Designing a minibinder against ATP synthase subunit delta

The target is ATP synthase subunit delta from an Oscillospiraceae bacterium.

Target sequence: MAMTDISREYGTALFMLACEENAKKEYGEALSLISEVFAGQPEYALMLASPSISLKDRLSAITEAFGGRVPENVLSYVQLMCEKGRINYFAESAEVYKELLDASERRYVANITSATELTAEEKEKLISKLSDRYGGSVVGEYTVDPALIGGVIVEINGKIMDGSVRSRLQGIKEVMSL

Starting binder: MKSFRERFEEFAEDKSRELEEKLERGEEITPEELLKMIKEGKEFIKRYAGDDDEDPLELLLEFAAEIYRIWERRR

Computed backbone of the complex, before any changes:
Amino acid sequence: MAMTDISREYGTALFMLACEENAKKEYGEALSLISEVFAGQPEYALMLASPSISLKDRLSAITEAFGGRVPENVLSYVQLMCEKGRINYFAESAEVYKELLDASERRYVANITSATELTAEEKEKLISKLSDRYGGSVVGEYTVDPALIGGVIVEINGKIMDGSVRSRLQGIKEVMSL
Amino acid sequence: MKSFRERFEEFAEDKSRELEEKLERGEEITPEELLKMIKEGKEFIKRYAGDDDEDPLELLLEFAAEIYRIWERRR
Repeated sequence: MAMTDISREYGTALFMLACEENAKKEYGEALSLISEVFAGQPEYALMLASPSISLKDRLSAITEAFGGRVPENVLSYVQLMCEKGRINYFAESAEVYKELLDASERRYVANITSATELTAEEKEKLISKLSDRYGGSVVGEYTVDPALIGGVIVEINGKIMDGSVRSRLQGIKEVMSL
Repeated sequence: MKSFRERFEEFAEDKSRELEEKLERGEEITPEELLKMIKEGKEFIKRYAGDDDEDPLELLLEFAAEIYRIWERRR
């Protein structure tokens, strides 16, 4: 089944919270622990989704299993999904989280060549765009080459991206060569 | 008198509008801006939520999901 919007929203939102708290690895380890328990005890997971069992009892079961063993916000996250009748999306949301965590730990060095020295704002915008495109952390190394007509040349992992007028004439050729 | 949820939703709407306007102007939205907004949401909860108020984690996650959706459209 394709990744659902619910799983993507929950996993992404938790990842952003974890990043803000500087705890993305800790939250990731907690989600893995919970996923392993659900996979190893499918009757427990079915019980958490069952309307035949009171919400209070289901939330207590989550606390008994994971309380003190995971960050409080992760415990509350599982309990929230249970409250909303969405515990069946938990495993997919953890997969979304793990994909975001893995991507955020990728580290790239960008060799950036420009016709004139880039301002701090231009550097920040460029790094942000590169980080989004490659799904990871990018650190820029900057060189000025006045021979460029305009734009920038960016090389990451051996791939060259040339935004100058010259690059628009050669873009496909350079992509194919690399 | 506005409830905590209504006050948080107004805060979230103001932040989302700020991002939408940046998107429409073609201005860059950085991940650091999103994390700063999440921190501001946490501070809002800390300042204005009472012990009996609605689950603040749900509101914070809904906010995070919304600003992430806006950020995704920058492409």

Every structure and outcome here comes from computer modelling, and none is measured at the bench.

1. Binder E28, in a loop, has no steady target contact, while L61, in helix 3, rests against target A13 and Y77. What do E28→V and L61→Q do? Prediction: Binding is greatly reduced, and the starting design remains the current lead. The model finds no reliable pose, perhaps because polar glutamine suits this hydrophobic patch poorly.

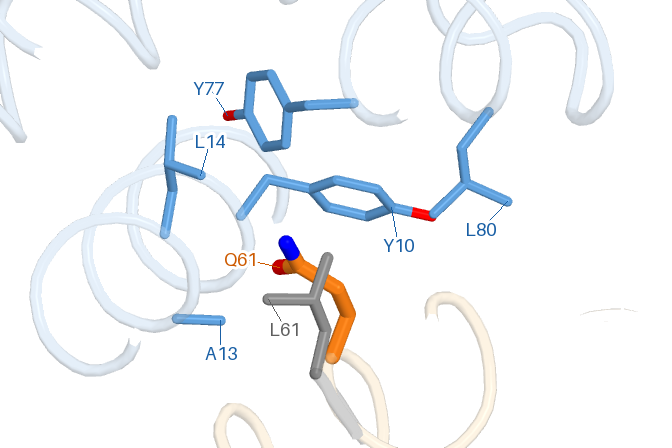
L61→Q beside target A13 and Y77, with the old side chain gray, the new one orange and target residues blue. Here and below, any dashes link polar atoms that lie close in one sampled model; some don't hold up in repeat predictions, and the text doesn't count them.

2. Binder E58, in helix 3, lies against target L80 and forms a salt bridge with K84. What if E58→Y is combined with L61→M, at the A13 and Y77 contact? Prediction: The pair is expected to reduce affinity sharply and is dropped. M61 adds target Y10, but Y58 touches L80 and K84 without the salt bridge, a possible cause of the loss.

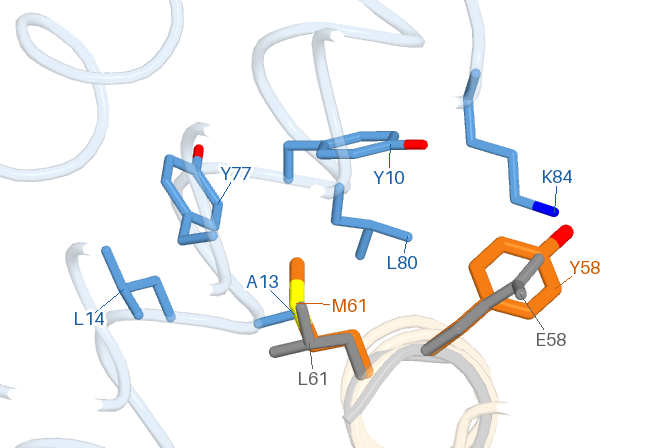
L61→M and E58→Y with target Y10, A13, Y77, L80 and K84.

3. Binder L35, in helix 2, touches target M16 and C19. How does L35→M fare with E58→L, which replaces the partner of target K84? Prediction: The edits are strongly deleterious and are discarded. M35 also reaches target E20, and L58 meets S76 and L80. The lost salt bridge may matter, but the whole binder shifts, obscuring the cause.

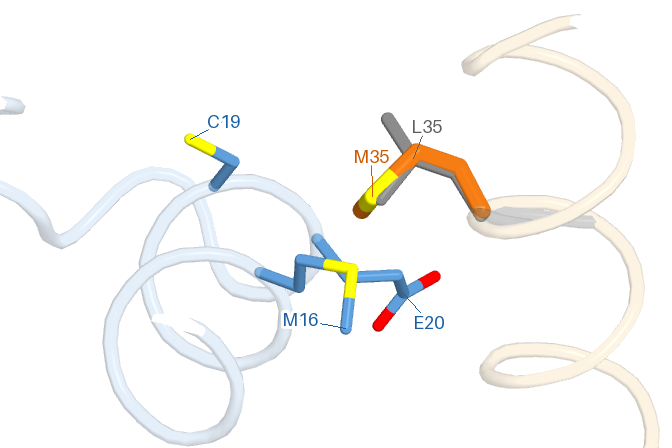
L35→M near target M16, C19 and E20, with the old binder overlaid on the new pose.

4. Binder loop residue D55 sits near the like charge of target E83, and E28 has no steady partner. What follows from E28→D and D55→Y? Prediction: Binding is unchanged, so the current lead stays. Neither new residue holds a target contact, and relieving the repulsion apparently gains little.

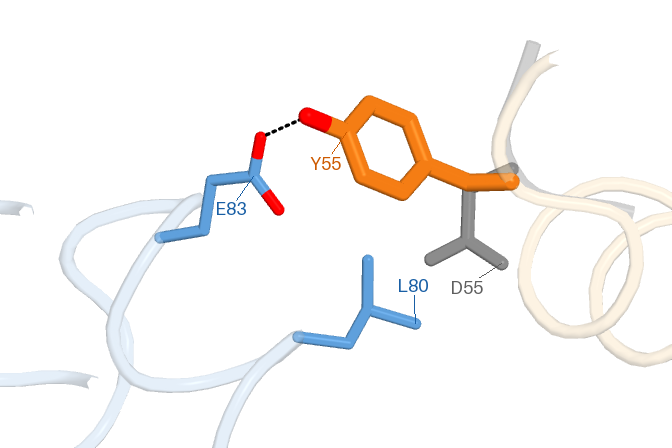
D55→Y near target L80 and E83.

5. Binder T30 is a loop residue without steady target contact, and I38, in helix 2, leans on target M16 and E20. What about T30→Q with I38→V? Prediction: A large drop in affinity is expected, and neither edit is kept. V38 touches only M16, the pose moves, and binder Y68 loses M16. Isoleucine's extra carbon may help seat the helix.

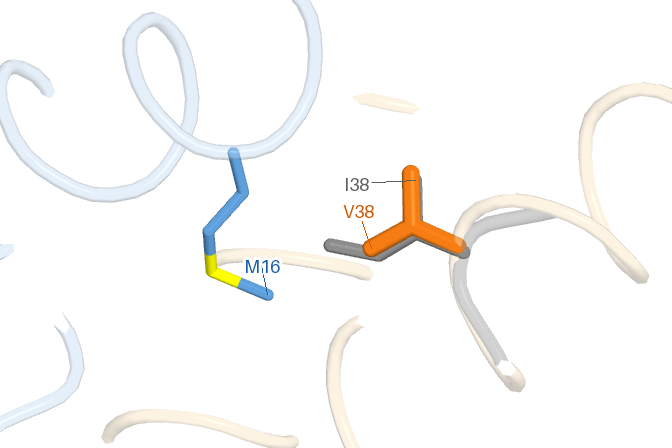
I38→V beside target M16, with the old binder overlaid on the new pose.

6. Binder A64, in helix 3, meets target A13, while loop residue I29 has no steady target contact. What is the effect of I29→L and A64→G? Prediction: Binding is much reduced, leaving the current lead in place. No dependable pose emerges. Glycine removes a methyl group and tends to destabilize helices, either of which could contribute.

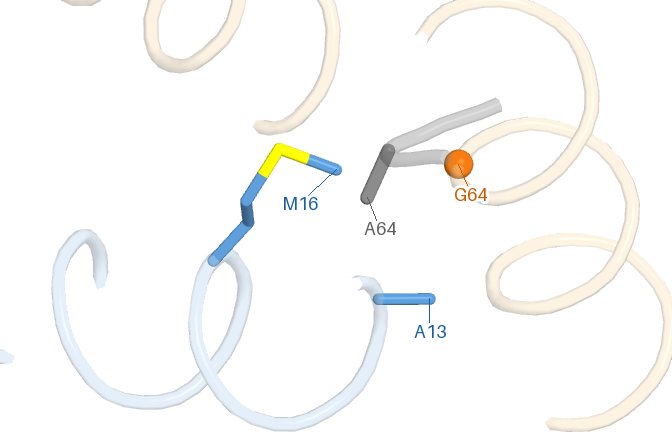
A64→G near target A13 and M16.

7. The binder's terminal R75 forms a salt bridge with target D132, and E33, in helix 2, makes no lasting target contact. How do E33→D and R75→Q affect binding? Prediction: They are neutral and are not adopted. Neither new residue engages the target, suggesting that this peripheral bridge is dispensable.

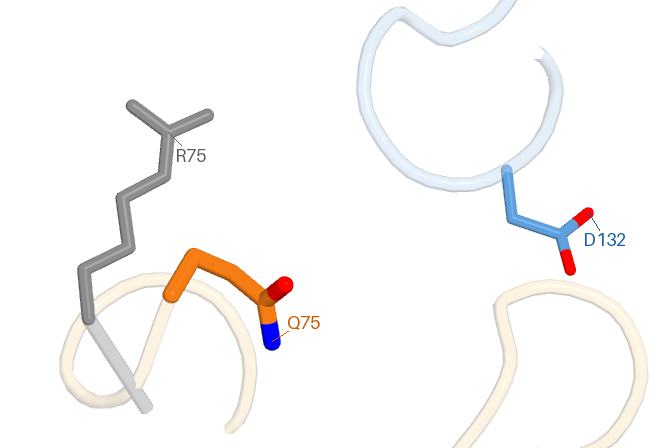
R75→Q with target D132.

8. Binder A65, in helix 3, touches target E9, while R5, in helix 1, has no steady target partner. What comes of R5→K and A65→I? Prediction: Binding is improved, and this design becomes the current lead. I65 contacts target E9, Y10 and A13, plausibly filling space that alanine leaves open, while K5 stays uninvolved. Binder D55 gains a hydrogen bond to target S76, and binder E58 leaves target K84 and lies near E83.

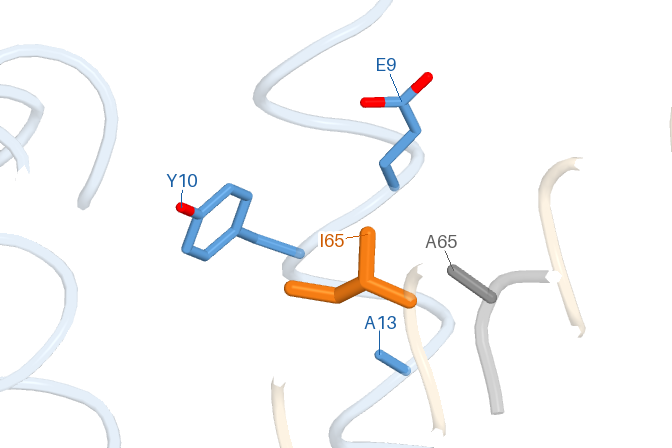
A65→I with target E9, Y10 and A13.

9. In helix 3, binder Y68 now lies on target E9 and T12, and R74 has no steady target contact. What do Y68→D and R74→K do? Prediction: They are expected to reduce affinity and are set aside. D68 touches target M16 instead. Losing the ring and placing a carboxylate near acidic E9 are both plausible costs.

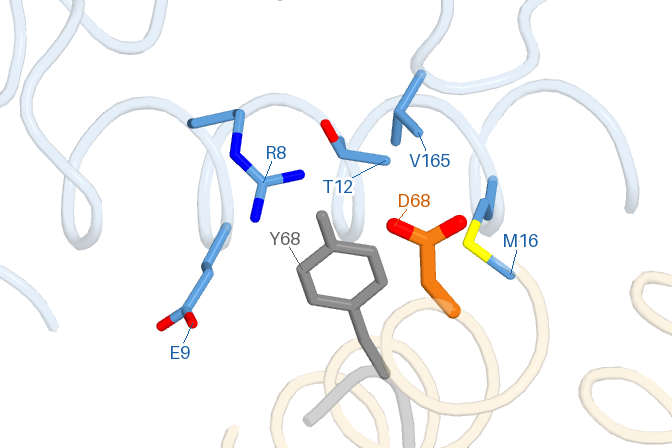
Y68→D near target E9, T12 and M16.

10. Binder D55 now hydrogen-bonds to target S76, while W71, in helix 3, has no steady target contact. How does D55→Y fare alongside W71→N? Prediction: The combination is deleterious, so the current lead stands. Neither new residue holds the target, and binder E72 loses its salt bridge to target R8. Unlike in step 4, D55 has a hydrogen bond to lose, though W71→N may also contribute.

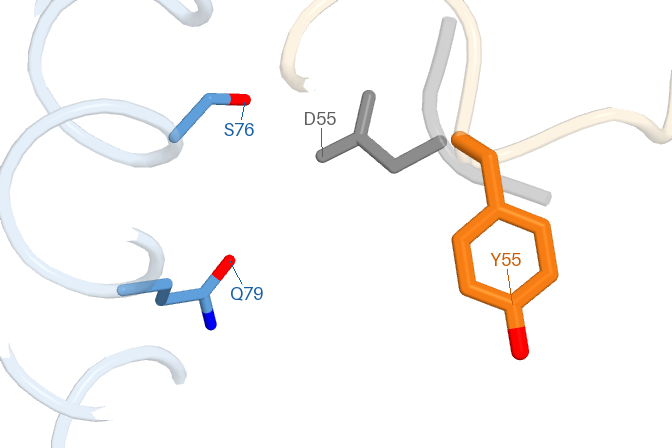
D55→Y near target S76 and Q79.

11. Binder E58 touches target L80 near the like charge of E83, and L61 now contacts target L14, L17, S76 and Y77. What happens with E58→N and L61→F? Prediction: Binding is reduced, and both edits are dropped. N58 hydrogen-bonds to E83 and F61 adds target N73 and L80, but binder D55, E62 and I65 each lose a contact. The ring may crowd the interface.

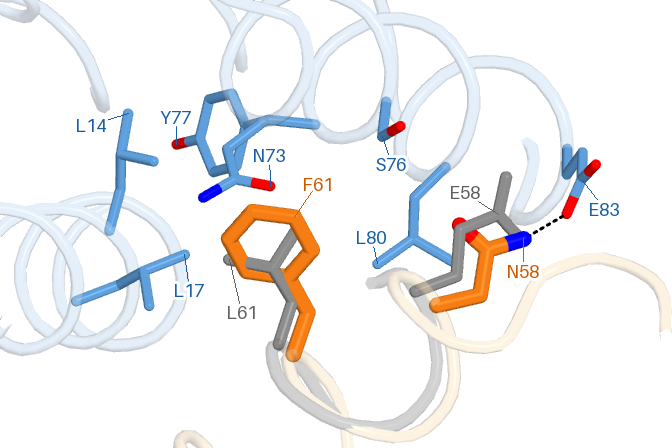
L61→F and E58→N with target L14, L17, N73, S76, Y77, L80 and E83.

12. What if L61→F, at that same largely hydrophobic site, is paired with E28→D in the binder's noncontacting loop? Prediction: Lower affinity is expected, and the current lead is retained. F61 meets target A13, L14, Y77 and L80, while binder D55, L57 and E62 lose contacts. Since E28→D appears harmless in step 4, phenylalanine's bulk is the likelier cause.

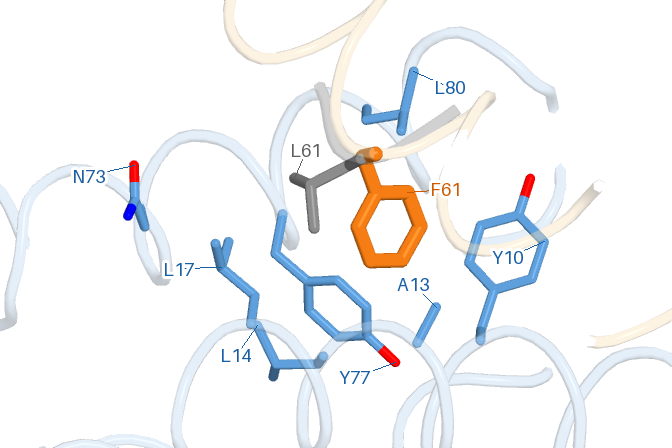
L61→F among target A13, L14, Y77 and L80.

13. Binder E72, in helix 3, forms a salt bridge with target R8 and sits near E9, while E58 rests on target L80. What results from E58→Y and E72→W? Prediction: The edits are deleterious and are not kept. Y58 spreads over target S76, Q79, L80 and E83 and hydrogen-bonds to the Q79 backbone, but W72 finds no steady partner. Losing the R8 bridge may outweigh those additions.

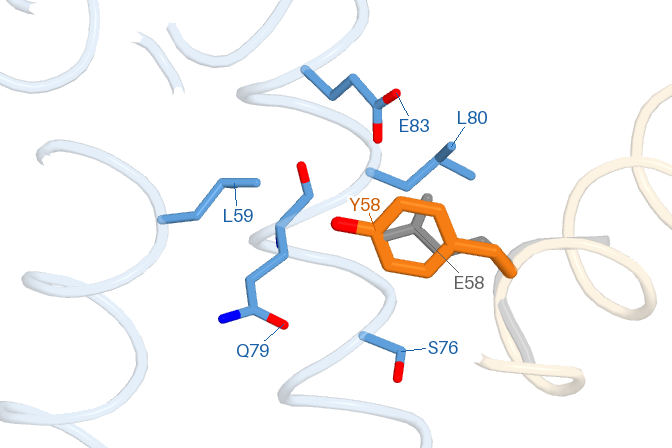
E58→Y with target S76, Q79, L80 and E83.

14. Binder L57, in helix 3, touches target E72 and N73, and binder E58 still lies by target L80 and E83. What about L57→N with E58→M? Prediction: They are expected to enhance affinity, giving a new current lead. N57 only grazes target E72, N73 and S76, while M58 rests on Q79 and L80. Methionine may help by covering L80 without repelling E83, although the two edits cannot be separated.

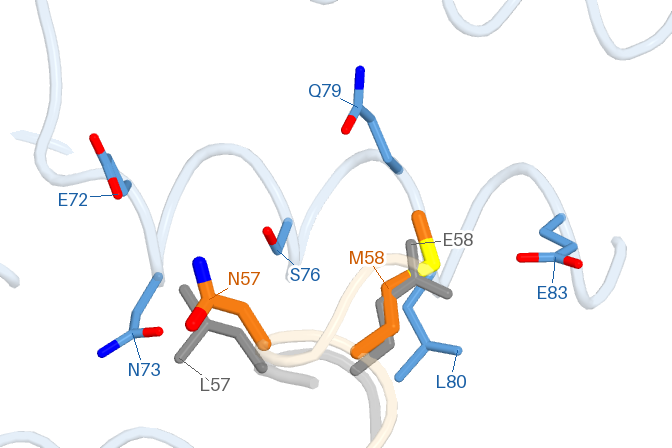
E58→M and L57→N with target E72, N73, S76, Q79, L80 and E83.

15. Binder L35 touches target M16, and L61 contacts target L17, S76 and Y77. How do L35→I and L61→V fare? Prediction: Binding is unchanged, and the current lead stays. I35 contacts target M16 and E20, V61 contacts Y77 and L80, and binder A64 loses target A13. Compact aliphatic side chains seem acceptable at both sites.

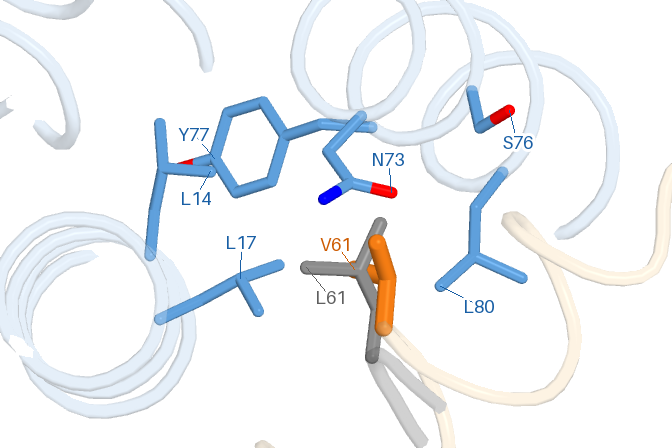
L61→V near target L17, S76, Y77 and L80.

16. Binder M58 covers target Q79 and L80, and Y68 lies on target E9 and T12. What follows from M58→R and Y68→Q? Prediction: Affinity is expected to fall, so neither is adopted. R58 adds target S76 and a salt bridge to E83, but Q68 keeps only T12 and binder A64 loses target A13. As in step 9, removing the tyrosine ring may be costly.

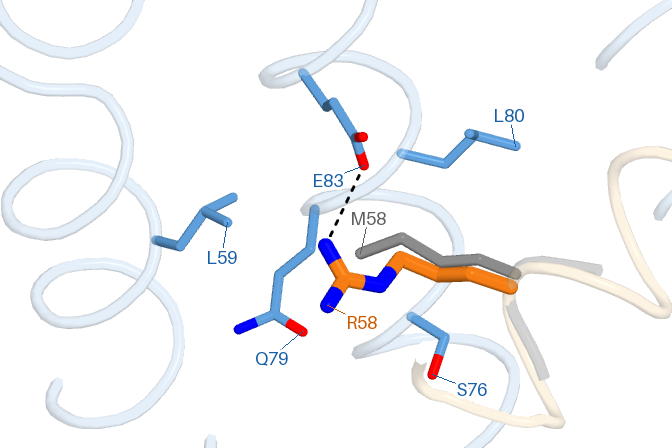
M58→R with target S76, Q79, L80 and E83.

17. In helix 3, binder L60 touches target L17, while E62 rests on target L80 and forms a salt bridge with K84. What do L60→I and E62→R do? Prediction: Binding is reduced, and the current lead holds. I60 keeps L17, and R62 keeps L80 but pairs with target E83 instead. The contacts do not clearly explain the loss, though arginine near K84 could be unfavorable.

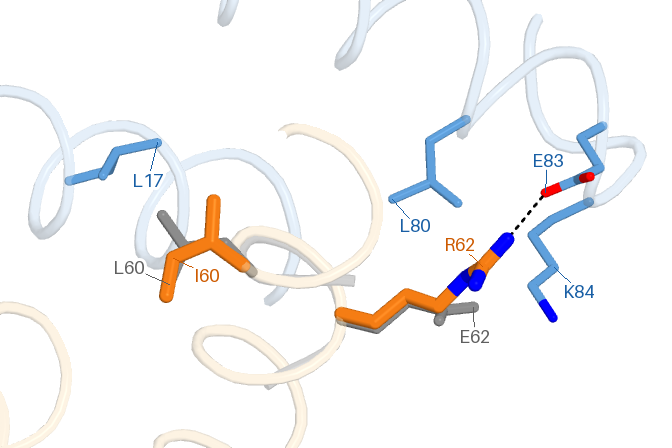
E62→R and L60→I with target L17, L80, E83 and K84.

The best design overall comes from step 14. It carries R5→K, A65→I, L57→N and E58→M, has a confidently modelled interface and is predicted to bind better than the start.

Final binder: MKSFKERFEEFAEDKSRELEEKLERGEEITPEELLKMIKEGKEFIKRYAGDDDEDPNMLLLEFAIEIYRIWERRR

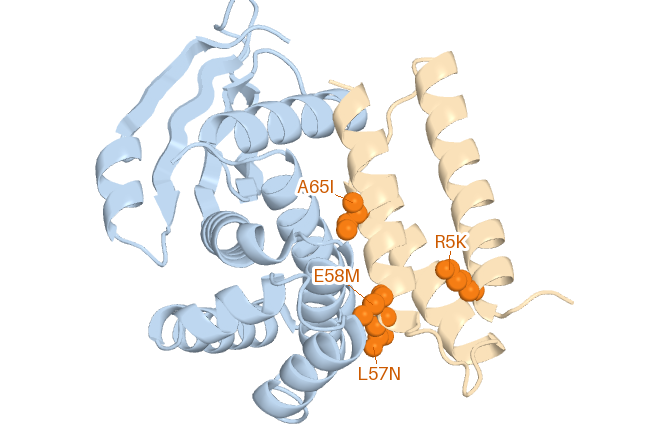
The final complex, with the target pale blue, the binder pale orange and side chains that differ from the start as orange spheres.

The predictions favor a hydrophobic core on binder helices 2 and 3. Binder L34, L35 and I38 cover target M16, L60 and L61 meet L17, and L61 also reaches Y77. Position 61 seems to suit leucine or valine, while binder A64 sits against target A13 and the larger I65 reaches Y10. Methionine at 58 over target L80, alongside asparagine at 57, is favored, as is tyrosine at 68 over target E9 and T12.

Around this core, the favored design keeps a hydrogen bond from binder D55 to target S76 and salt bridges from binder K42 to target E20 and E21, E62 to K84, R69 to E9, and E72 to R8. The predictions argue against glutamine, methionine or phenylalanine at 61, shrinking I38 or A64, and replacing Y68 with aspartate or glutamine, although each is tested only alongside another edit. Extra contacts at one position often fail to improve predicted binding when others are lost.